Biochemist: The target is a putative N-formylglutamate amidohydrolase from Sphingomonadales.

Target sequence: MRAAEYLPGTPGRLLIIADHASNAVPVEIALGVGAADLQKHIAWDIGTAALARSLSAALAAPAILATASRLVADCNRAPEDDGAIPPASDGIPVPGNALGADARQARLAAWHEPYHAAIADALDRLSPRLLVSIHSFTPGLASRPEETRPWQVALLYNRDDRAARIAMRVLAAEGLTVGDNQPYSGAVYGYTTDRHAEARGLAYLTFEIRQDMLADEGAIAAWTQRLGRVIGSFESELVEVIS

Starting minibinder: MMTIKETVELFYPNLKKEGKTKEEMIEFLFKLLTGEGFIFEDGGKPVKDEMLDEILDEVEKENQ

Predicted starting complex, target first:
Amino acid sequence: MRAAEYLPGTPGRLLIIADHASNAVPVEIALGVGAADLQKHIAWDIGTAALARSLSAALAAPAILATASRLVADCNRAPEDDGAIPPASDGIPVPGNALGADARQARLAAWHEPYHAAIADALDRLSPRLLVSIHSFTPGLASRPEETRPWQVALLYNRDDRAARIAMRVLAAEGLTVGDNQPYSGAVYGYTTDRHAEARGLAYLTFEIRQDMLADEGAIAAWTQRLGRVIGSFESELVEVIS
Amino acid sequence: MMTIKETVELFYPNLKKEGKTKEEMIEFLFKLLTGEGFIFEDGGKPVKDEMLDEILDEVEKENQ
């Protein structure tokens, strides 16, 4: 199994990425996590693979999806972050991630760095004007049952909020409750977009969609059309600013 | 929700397989038990090195 799956598309417009698209665990890795827990949000961003594929097809846009569970290697964490090889998530232990230094480095070299190399290579080859990162979040954490999550979708950004501001306005006009770096901040949880977009001065959109919004094919189709409208609005406004 | 000892029991085989010393195991387990994303049911008692030292002795004996 390769660390990244590439979906071909037309160069020069955008690149779609999904850091947490899969809950797959390579056969050589024993995490000590049961099959039922691998279906949960701790192992992947539920609905994002389906949405990324649908959006890639609808826009004829290239996409890169991580092929292993975030429990194998969390591609959206710095390699020196303990959370890149998480020993637990949302109260569920991952005892197979109790690794020594050599085993930890081998895990990252197999599943973390090749994913990021694929993104860097695609950015160099395809020269997109926008990086689109697709994430989803659970409506509720088992470890924090008192926290409410009213946002249906959030935009996460670090320093560059150009595209995020447009996206938030468009989504709010469609009647959605939109998070502005809530529940997760792009200043904290944005390793991939910091590495590949912020560092290059490349505009980006990081969507965090509440997972109940992505529950079936009809919902995926509706969100595909919605994200298409958001991306189109960014593109229209970018041309106006430059002109 | 797991107790502290149950957590140690769960992680010990892999920590031992990786050749960690007892001191290294205590460091790993302390970070785990006090870090994000973990819940245990021992009533919020502070995790301490001495507690982990004693529990590791028990777990090691049980695994002989």

Structural biologist: Every structure and binding effect here is a prediction, not a measurement.

Biochemist: What does Gly37Glu do in the binder's loop?

Structural biologist: It ranks far lower than the start. Gly37 makes backbone hydrogen bonds with target Asp90 and Gly91, while the variant has no reliable pose. Glycine's flexibility may matter in this version of the binder.

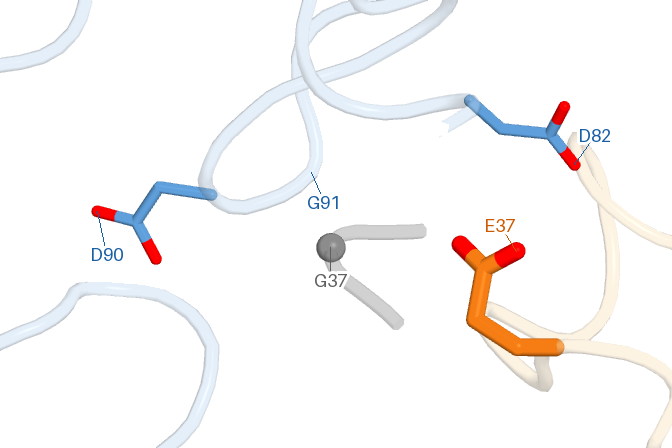
Gly37Glu overlaid on the earlier pose, with the old residue gray, the new orange, and target Asp82, Asp90 and Gly91 blue. Each close-up shows one of several predicted models, with close polar atoms joined by dashes; some don't hold up in repeat predictions, and the text doesn't count them.

Biochemist: What about Glu18Lys + Lys20Tyr + Ile39Val?

Structural biologist: Predicted affinity is much lower. Glu18, in the first helix, lies against target Leu99 and Gly100 and hydrogen-bonds to the latter's backbone. Lys20 grazes that patch, and Ile39 rests on target Gly91 and Ser143. The variant docks uncertainly, and no single swap can be blamed.

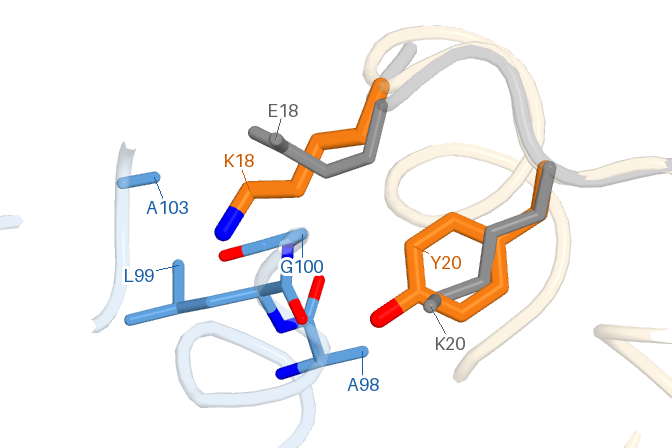
Glu18Lys and Lys20Tyr overlaid on the earlier pose near target Leu99 and Gly100.

Biochemist: And Leu10Arg, in the first helix?

Structural biologist: It ranks lower, without a dependable pose. Leu10 sits on target Pro93 and Pro95, whose nonpolar rings probably suit leucine better than a charged group.

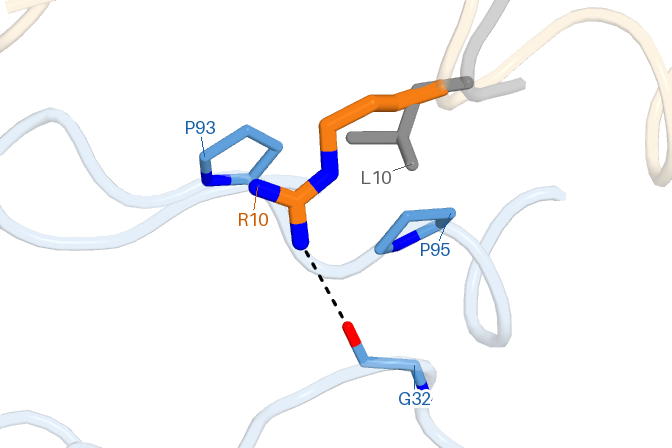
Leu10Arg beside target Pro93 and Pro95.

Biochemist: How does Leu15Met fare, further along that helix?

Structural biologist: It is predicted to weaken binding greatly. Leu15 meets target Ala98, and with methionine the placement becomes uncertain. Both are hydrophobic, so leucine's branched shape may be what counts.

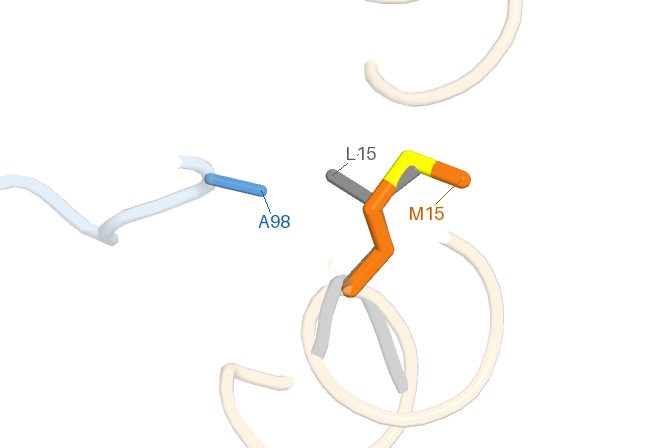
Leu15Met overlaid on the earlier pose beside target Ala98.

Biochemist: What happens with Phe11Met?

Structural biologist: Predicted affinity is lower, and no clear pose emerges. Phe11, also in the first helix, covers target Pro87, Pro93, Val94 and Pro95. Aromatic rings pack well against prolines, which a flexible methionine may not match.

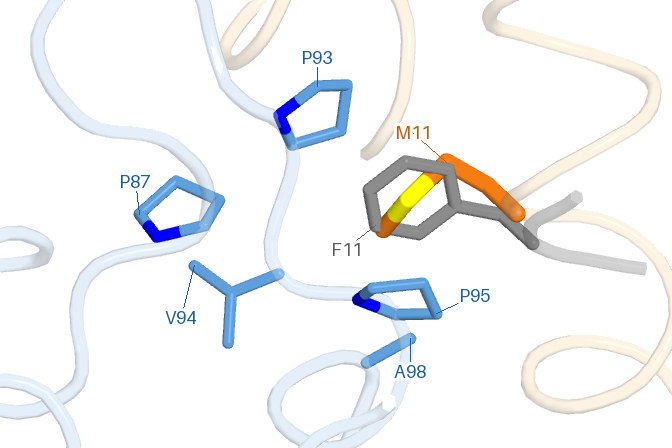
Phe11Met among target Pro87, Pro93, Val94 and Pro95.

Biochemist: And Glu18Lys + Lys20Gln + Phe38Leu?

Structural biologist: That ranks lower, with uncertain docking. Besides altering the residues facing target Leu99 and Gly100, it removes a loop ring that rests on target Ala88 and Pro93. Either change could contribute.

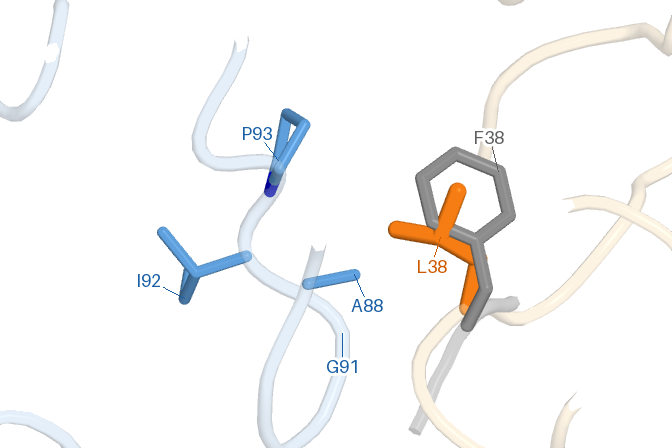
Phe38Leu near target Ala88 and Pro93.

Biochemist: What does Glu36Ile do in that loop?

Structural biologist: It ranks far lower, and the binder has no convincing placement. Glu36 only brushes target Tyr189, so its contacts don't explain the drop.

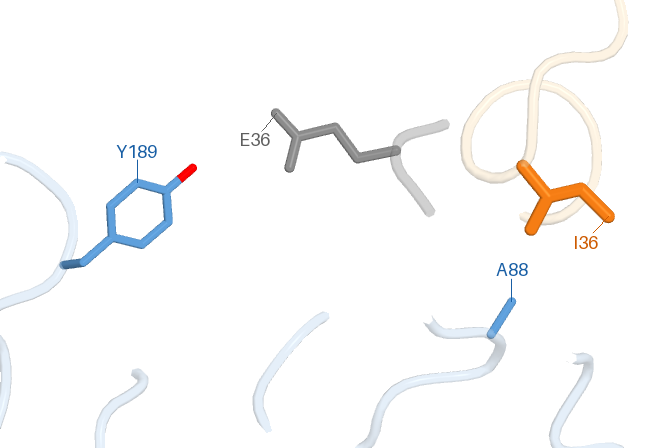
Glu36Ile overlaid on the earlier pose near target Ala88 and Tyr189.

Biochemist: How about Leu10Thr + Lys20Arg + Leu32Arg?

Structural biologist: Predicted affinity falls sharply, with no reliable pose. Leu32, in the second helix, leans on target Pro87, as Leu10 does on Pro93 and Pro95. Making both polar plausibly spoils that packing, though their effects are inseparable from the swap at 20.

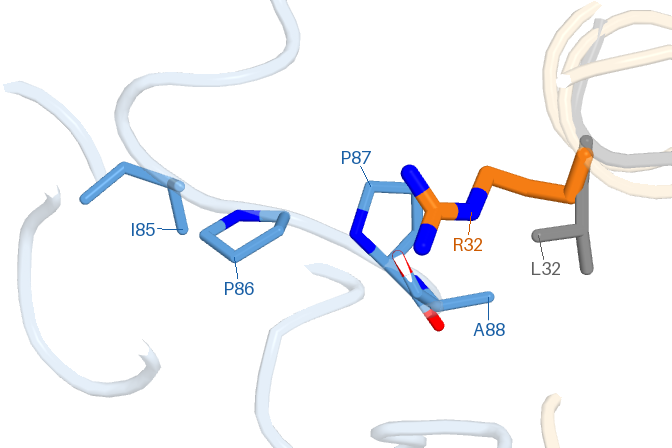
Leu32Arg overlaid on the earlier pose near target Pro87 and Ala88.

Biochemist: What comes of Glu18Tyr?

Structural biologist: It ranks far higher than the start and becomes the running best. Tyrosine gives up the hydrogen bond to target Gly100 but spreads across Ala98, Leu99, Gly100 and Ala103. This largely nonpolar patch may prefer an uncharged neighbor.

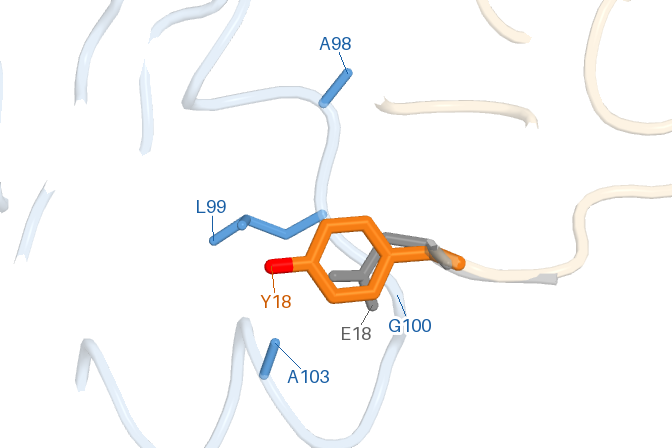
Glu18Tyr near target Ala98, Leu99, Gly100 and Ala103.

Biochemist: And Tyr18Ser on that design?

Structural biologist: It is predicted to strengthen binding and is carried forward. Serine touches only target Leu99. Meanwhile, binder Asn14 gains packing on target Pro95, and Phe11 leaves target Pro87. The ring is evidently dispensable: perhaps shedding the charge is what helps, and a small residue lets the helix settle.

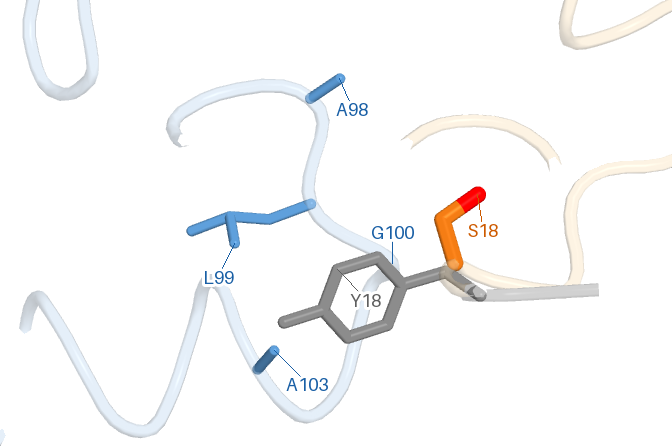
Tyr18Ser near target Ala98, Leu99, Gly100 and Ala103.

Biochemist: What does Phe11Glu do?

Structural biologist: It ranks far below the running best, with no trustworthy pose. A carboxylate replaces the ring on target Pro93, Val94 and Pro95, and burying charge there is probably costly.

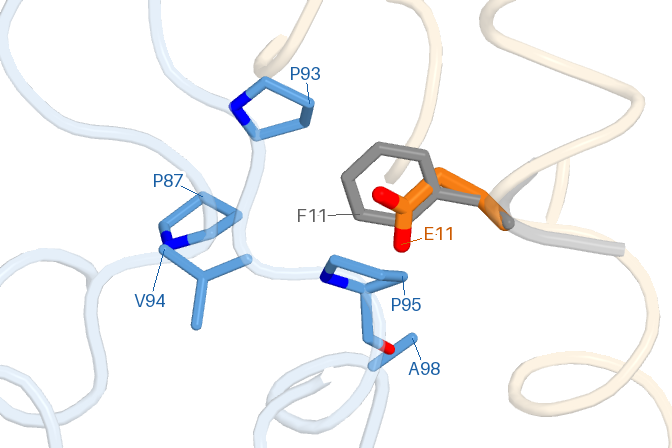
Phe11Glu overlaid on the earlier pose near target Pro93, Val94 and Pro95.

Biochemist: And Met2Lys + Phe11Tyr + Ser18Asn?

Structural biologist: Predicted affinity is much lower. Lys2 loses methionine's contact with target Pro93. Tyr11 keeps Pro93 and Pro95 and hydrogen-bonds to the target backbone at Pro87 and Val94. Asn18 trades target Leu99 for Gly100 and a hydrogen bond to Ala98's backbone. Binder Phe38 gains target Gly91, but Asn14 loses its packing on Pro95 and Lys20 its hydrogen bond to Leu99's backbone. The new polar contacts apparently fail to compensate, though the responsible swap is unclear.

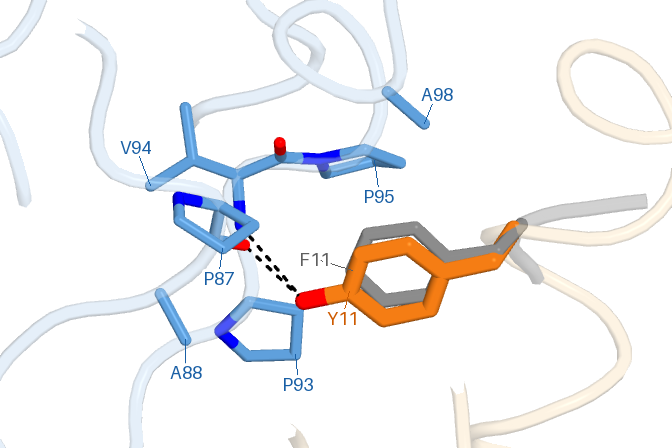
Phe11Tyr among target Pro87, Pro93, Val94 and Pro95.

Biochemist: How does Gly37Glu fare on the current running best?

Structural biologist: It ranks about the same and isn't kept. Here Gly37 only skims target Asp90, Gly91 and Ser143, while glutamate packs against Ala88 and Ser89 and hydrogen-bonds to the backbone of Asp90 and Gly91. The contrast with the first step suggests that this swap depends on the surrounding design.

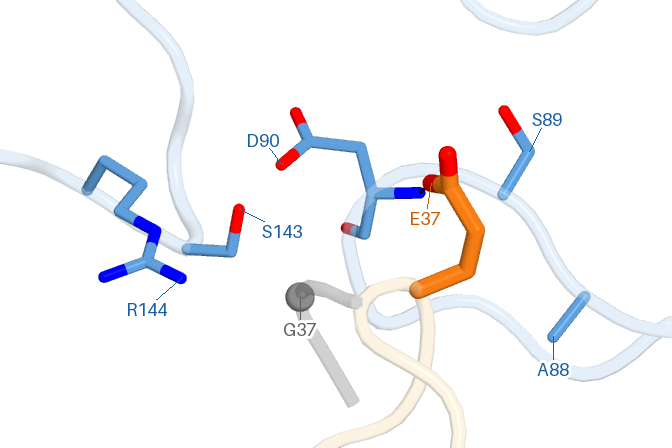
Gly37Glu near target Ala88, Ser89 and Asp90.

Biochemist: What about Leu10Phe + Lys20Glu + Glu36Asp?

Structural biologist: They are predicted to weaken binding greatly, leaving the pose uncertain. Glu36 by now forms a salt bridge with target Arg144, which the shorter aspartate may not reach. Bulk against target Pro93 and Pro95, or reversed charge beside Leu99, could also hurt.

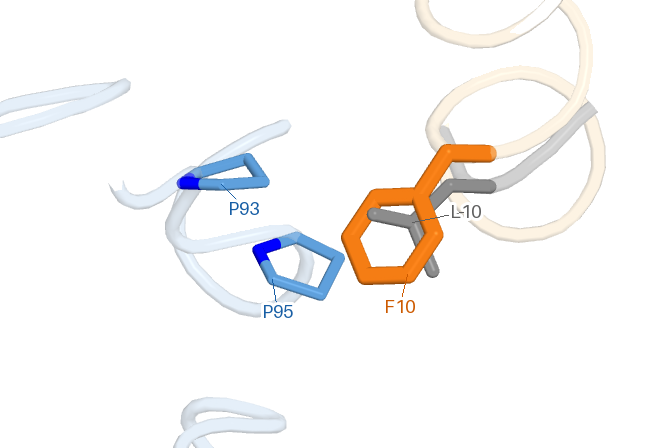
Leu10Phe beside target Pro93 and Pro95.

Biochemist: And Leu10Met + Asn14His + Lys31Leu?

Structural biologist: That ranks far lower. Met10 keeps the target's prolines, and His14 keeps the hydrogen bond to target Pro95 while adding contact with Gly96. In the second helix, Leu31 cannot make lysine's salt bridge to target Asp82. That loss is a plausible cause, but it isn't isolated.

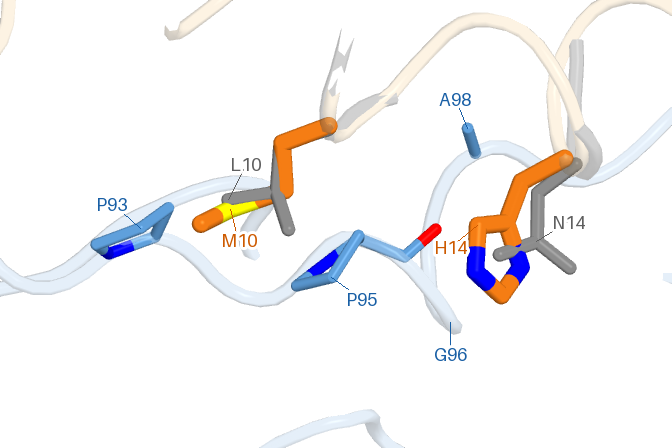
Asn14His and Leu10Met near target Pro93, Pro95 and Gly96.

Biochemist: What follows from Phe11Asp + Asn14Ser + Phe38Trp?

Structural biologist: Predicted affinity drops steeply, and the binder moves elsewhere. Asp11 pairs with target Arg226, Ser14 meets Ala221 and Ala222, and Trp38 meets Gly175. Losing the residues that hold target Pro95 may release the original site.

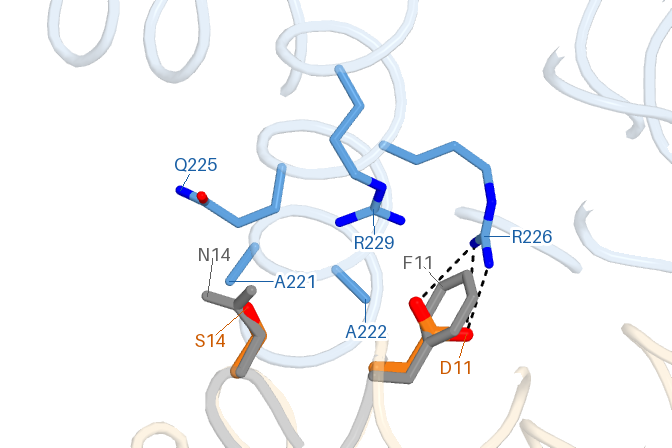
Phe11Asp and Asn14Ser, with the two binders overlaid, near target Ala221, Ala222 and Arg226.

Biochemist: How about Met2Leu + Gly37Glu + Phe38Tyr?

Structural biologist: This ranks higher and becomes the running best. Leu2 loses methionine's contact with target Pro93. Glu37 rests on target Ala88 and hydrogen-bonds to the backbone of Asp90 and Gly91. Where Phe38 touches only target Ala88, Tyr38 also reaches Gly91, Ile92 and Pro93. Since Gly37Glu alone is neutral on this background, tyrosine's broader packing is a likely contributor, although the swaps may cooperate.

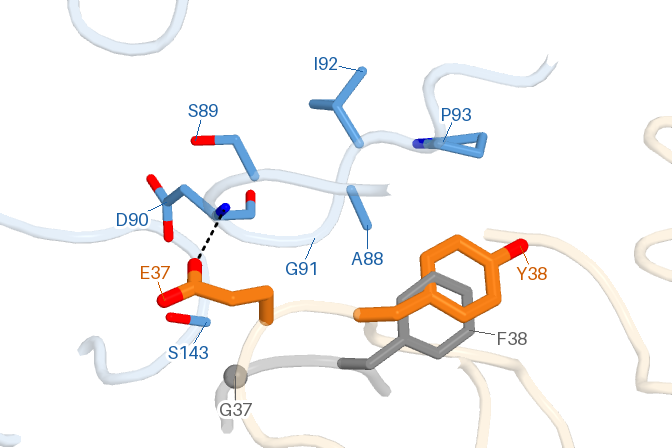
Gly37Glu and Phe38Tyr along target Ala88, Asp90, Gly91, Ile92 and Pro93.

Biochemist: And Ile39Val?

Structural biologist: It ranks far lower. The shorter valine loses steady contact with target Gly91 and Ser143. Binder Glu36 loses its salt bridge to target Arg144, while Glu37 loses its Ala88 packing and backbone-to-backbone bond with Asp90, and approaches the like-charged target Asp82. Isoleucine's extra carbon seems to help seat the whole loop.

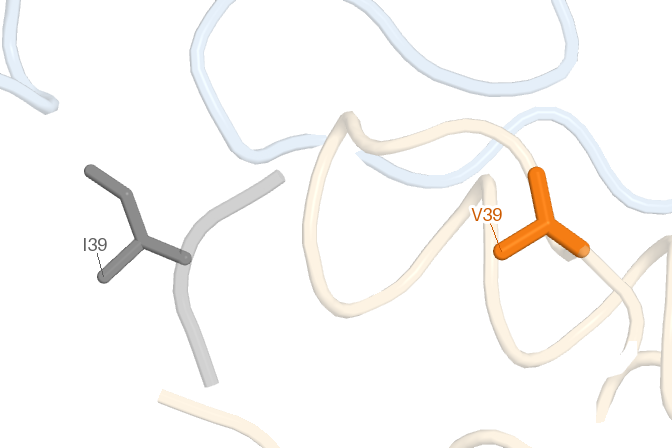
Ile39Val with the two binders overlaid and no target residue close enough to draw.

Biochemist: Which design is best overall?

Structural biologist: The one carrying Met2Leu + Glu18Ser + Gly37Glu + Phe38Tyr. It ranks far higher than the start, with a confidently predicted interface.

Final sequence: MLTIKETVELFYPNLKKSGKTKEEMIEFLFKLLTGEEYIFEDGGKPVKDEMLDEILDEVEKENQ

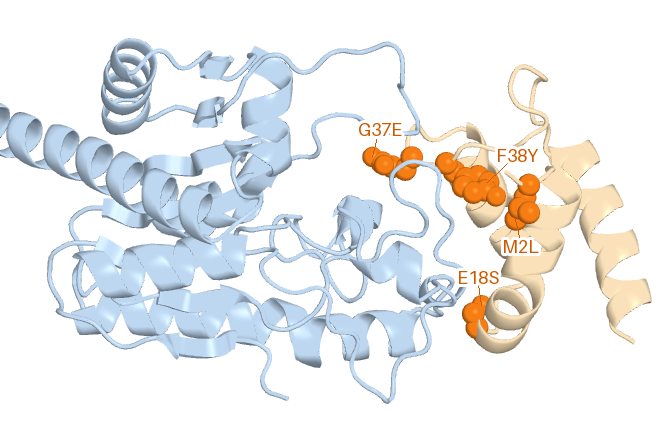
The final complex, with the target pale blue, the binder pale orange and side chains differing from the start as orange spheres.

Biochemist: So what does this target want from a binder?

Structural biologist: The predictions favor nonpolar cover for its proline-rich stretch: binder Leu10 and Phe11 on target Pro93 and Pro95, Leu15 and Phe28 on Ala98, and Phe28 and Leu32 on Pro87. Binder position 18 does best small and uncharged, as serine. The binder's loop does best with Glu37 along the target backbone, aromatic Tyr38 beside it, and Ile39 reaching target Gly91 and Ser143.

The favored design also keeps hydrogen bonds from binder Asn14 and Lys20 to the backbone of target Pro95 and Leu99, plus salt bridges from Lys31 to target Asp82 and Glu36 to target Arg144, though these bonds are never tested in isolation. The predictions disfavor charge at binder positions 10 and 11, methionine at 11 or 15, isoleucine at 36 and a shorter side chain at 39.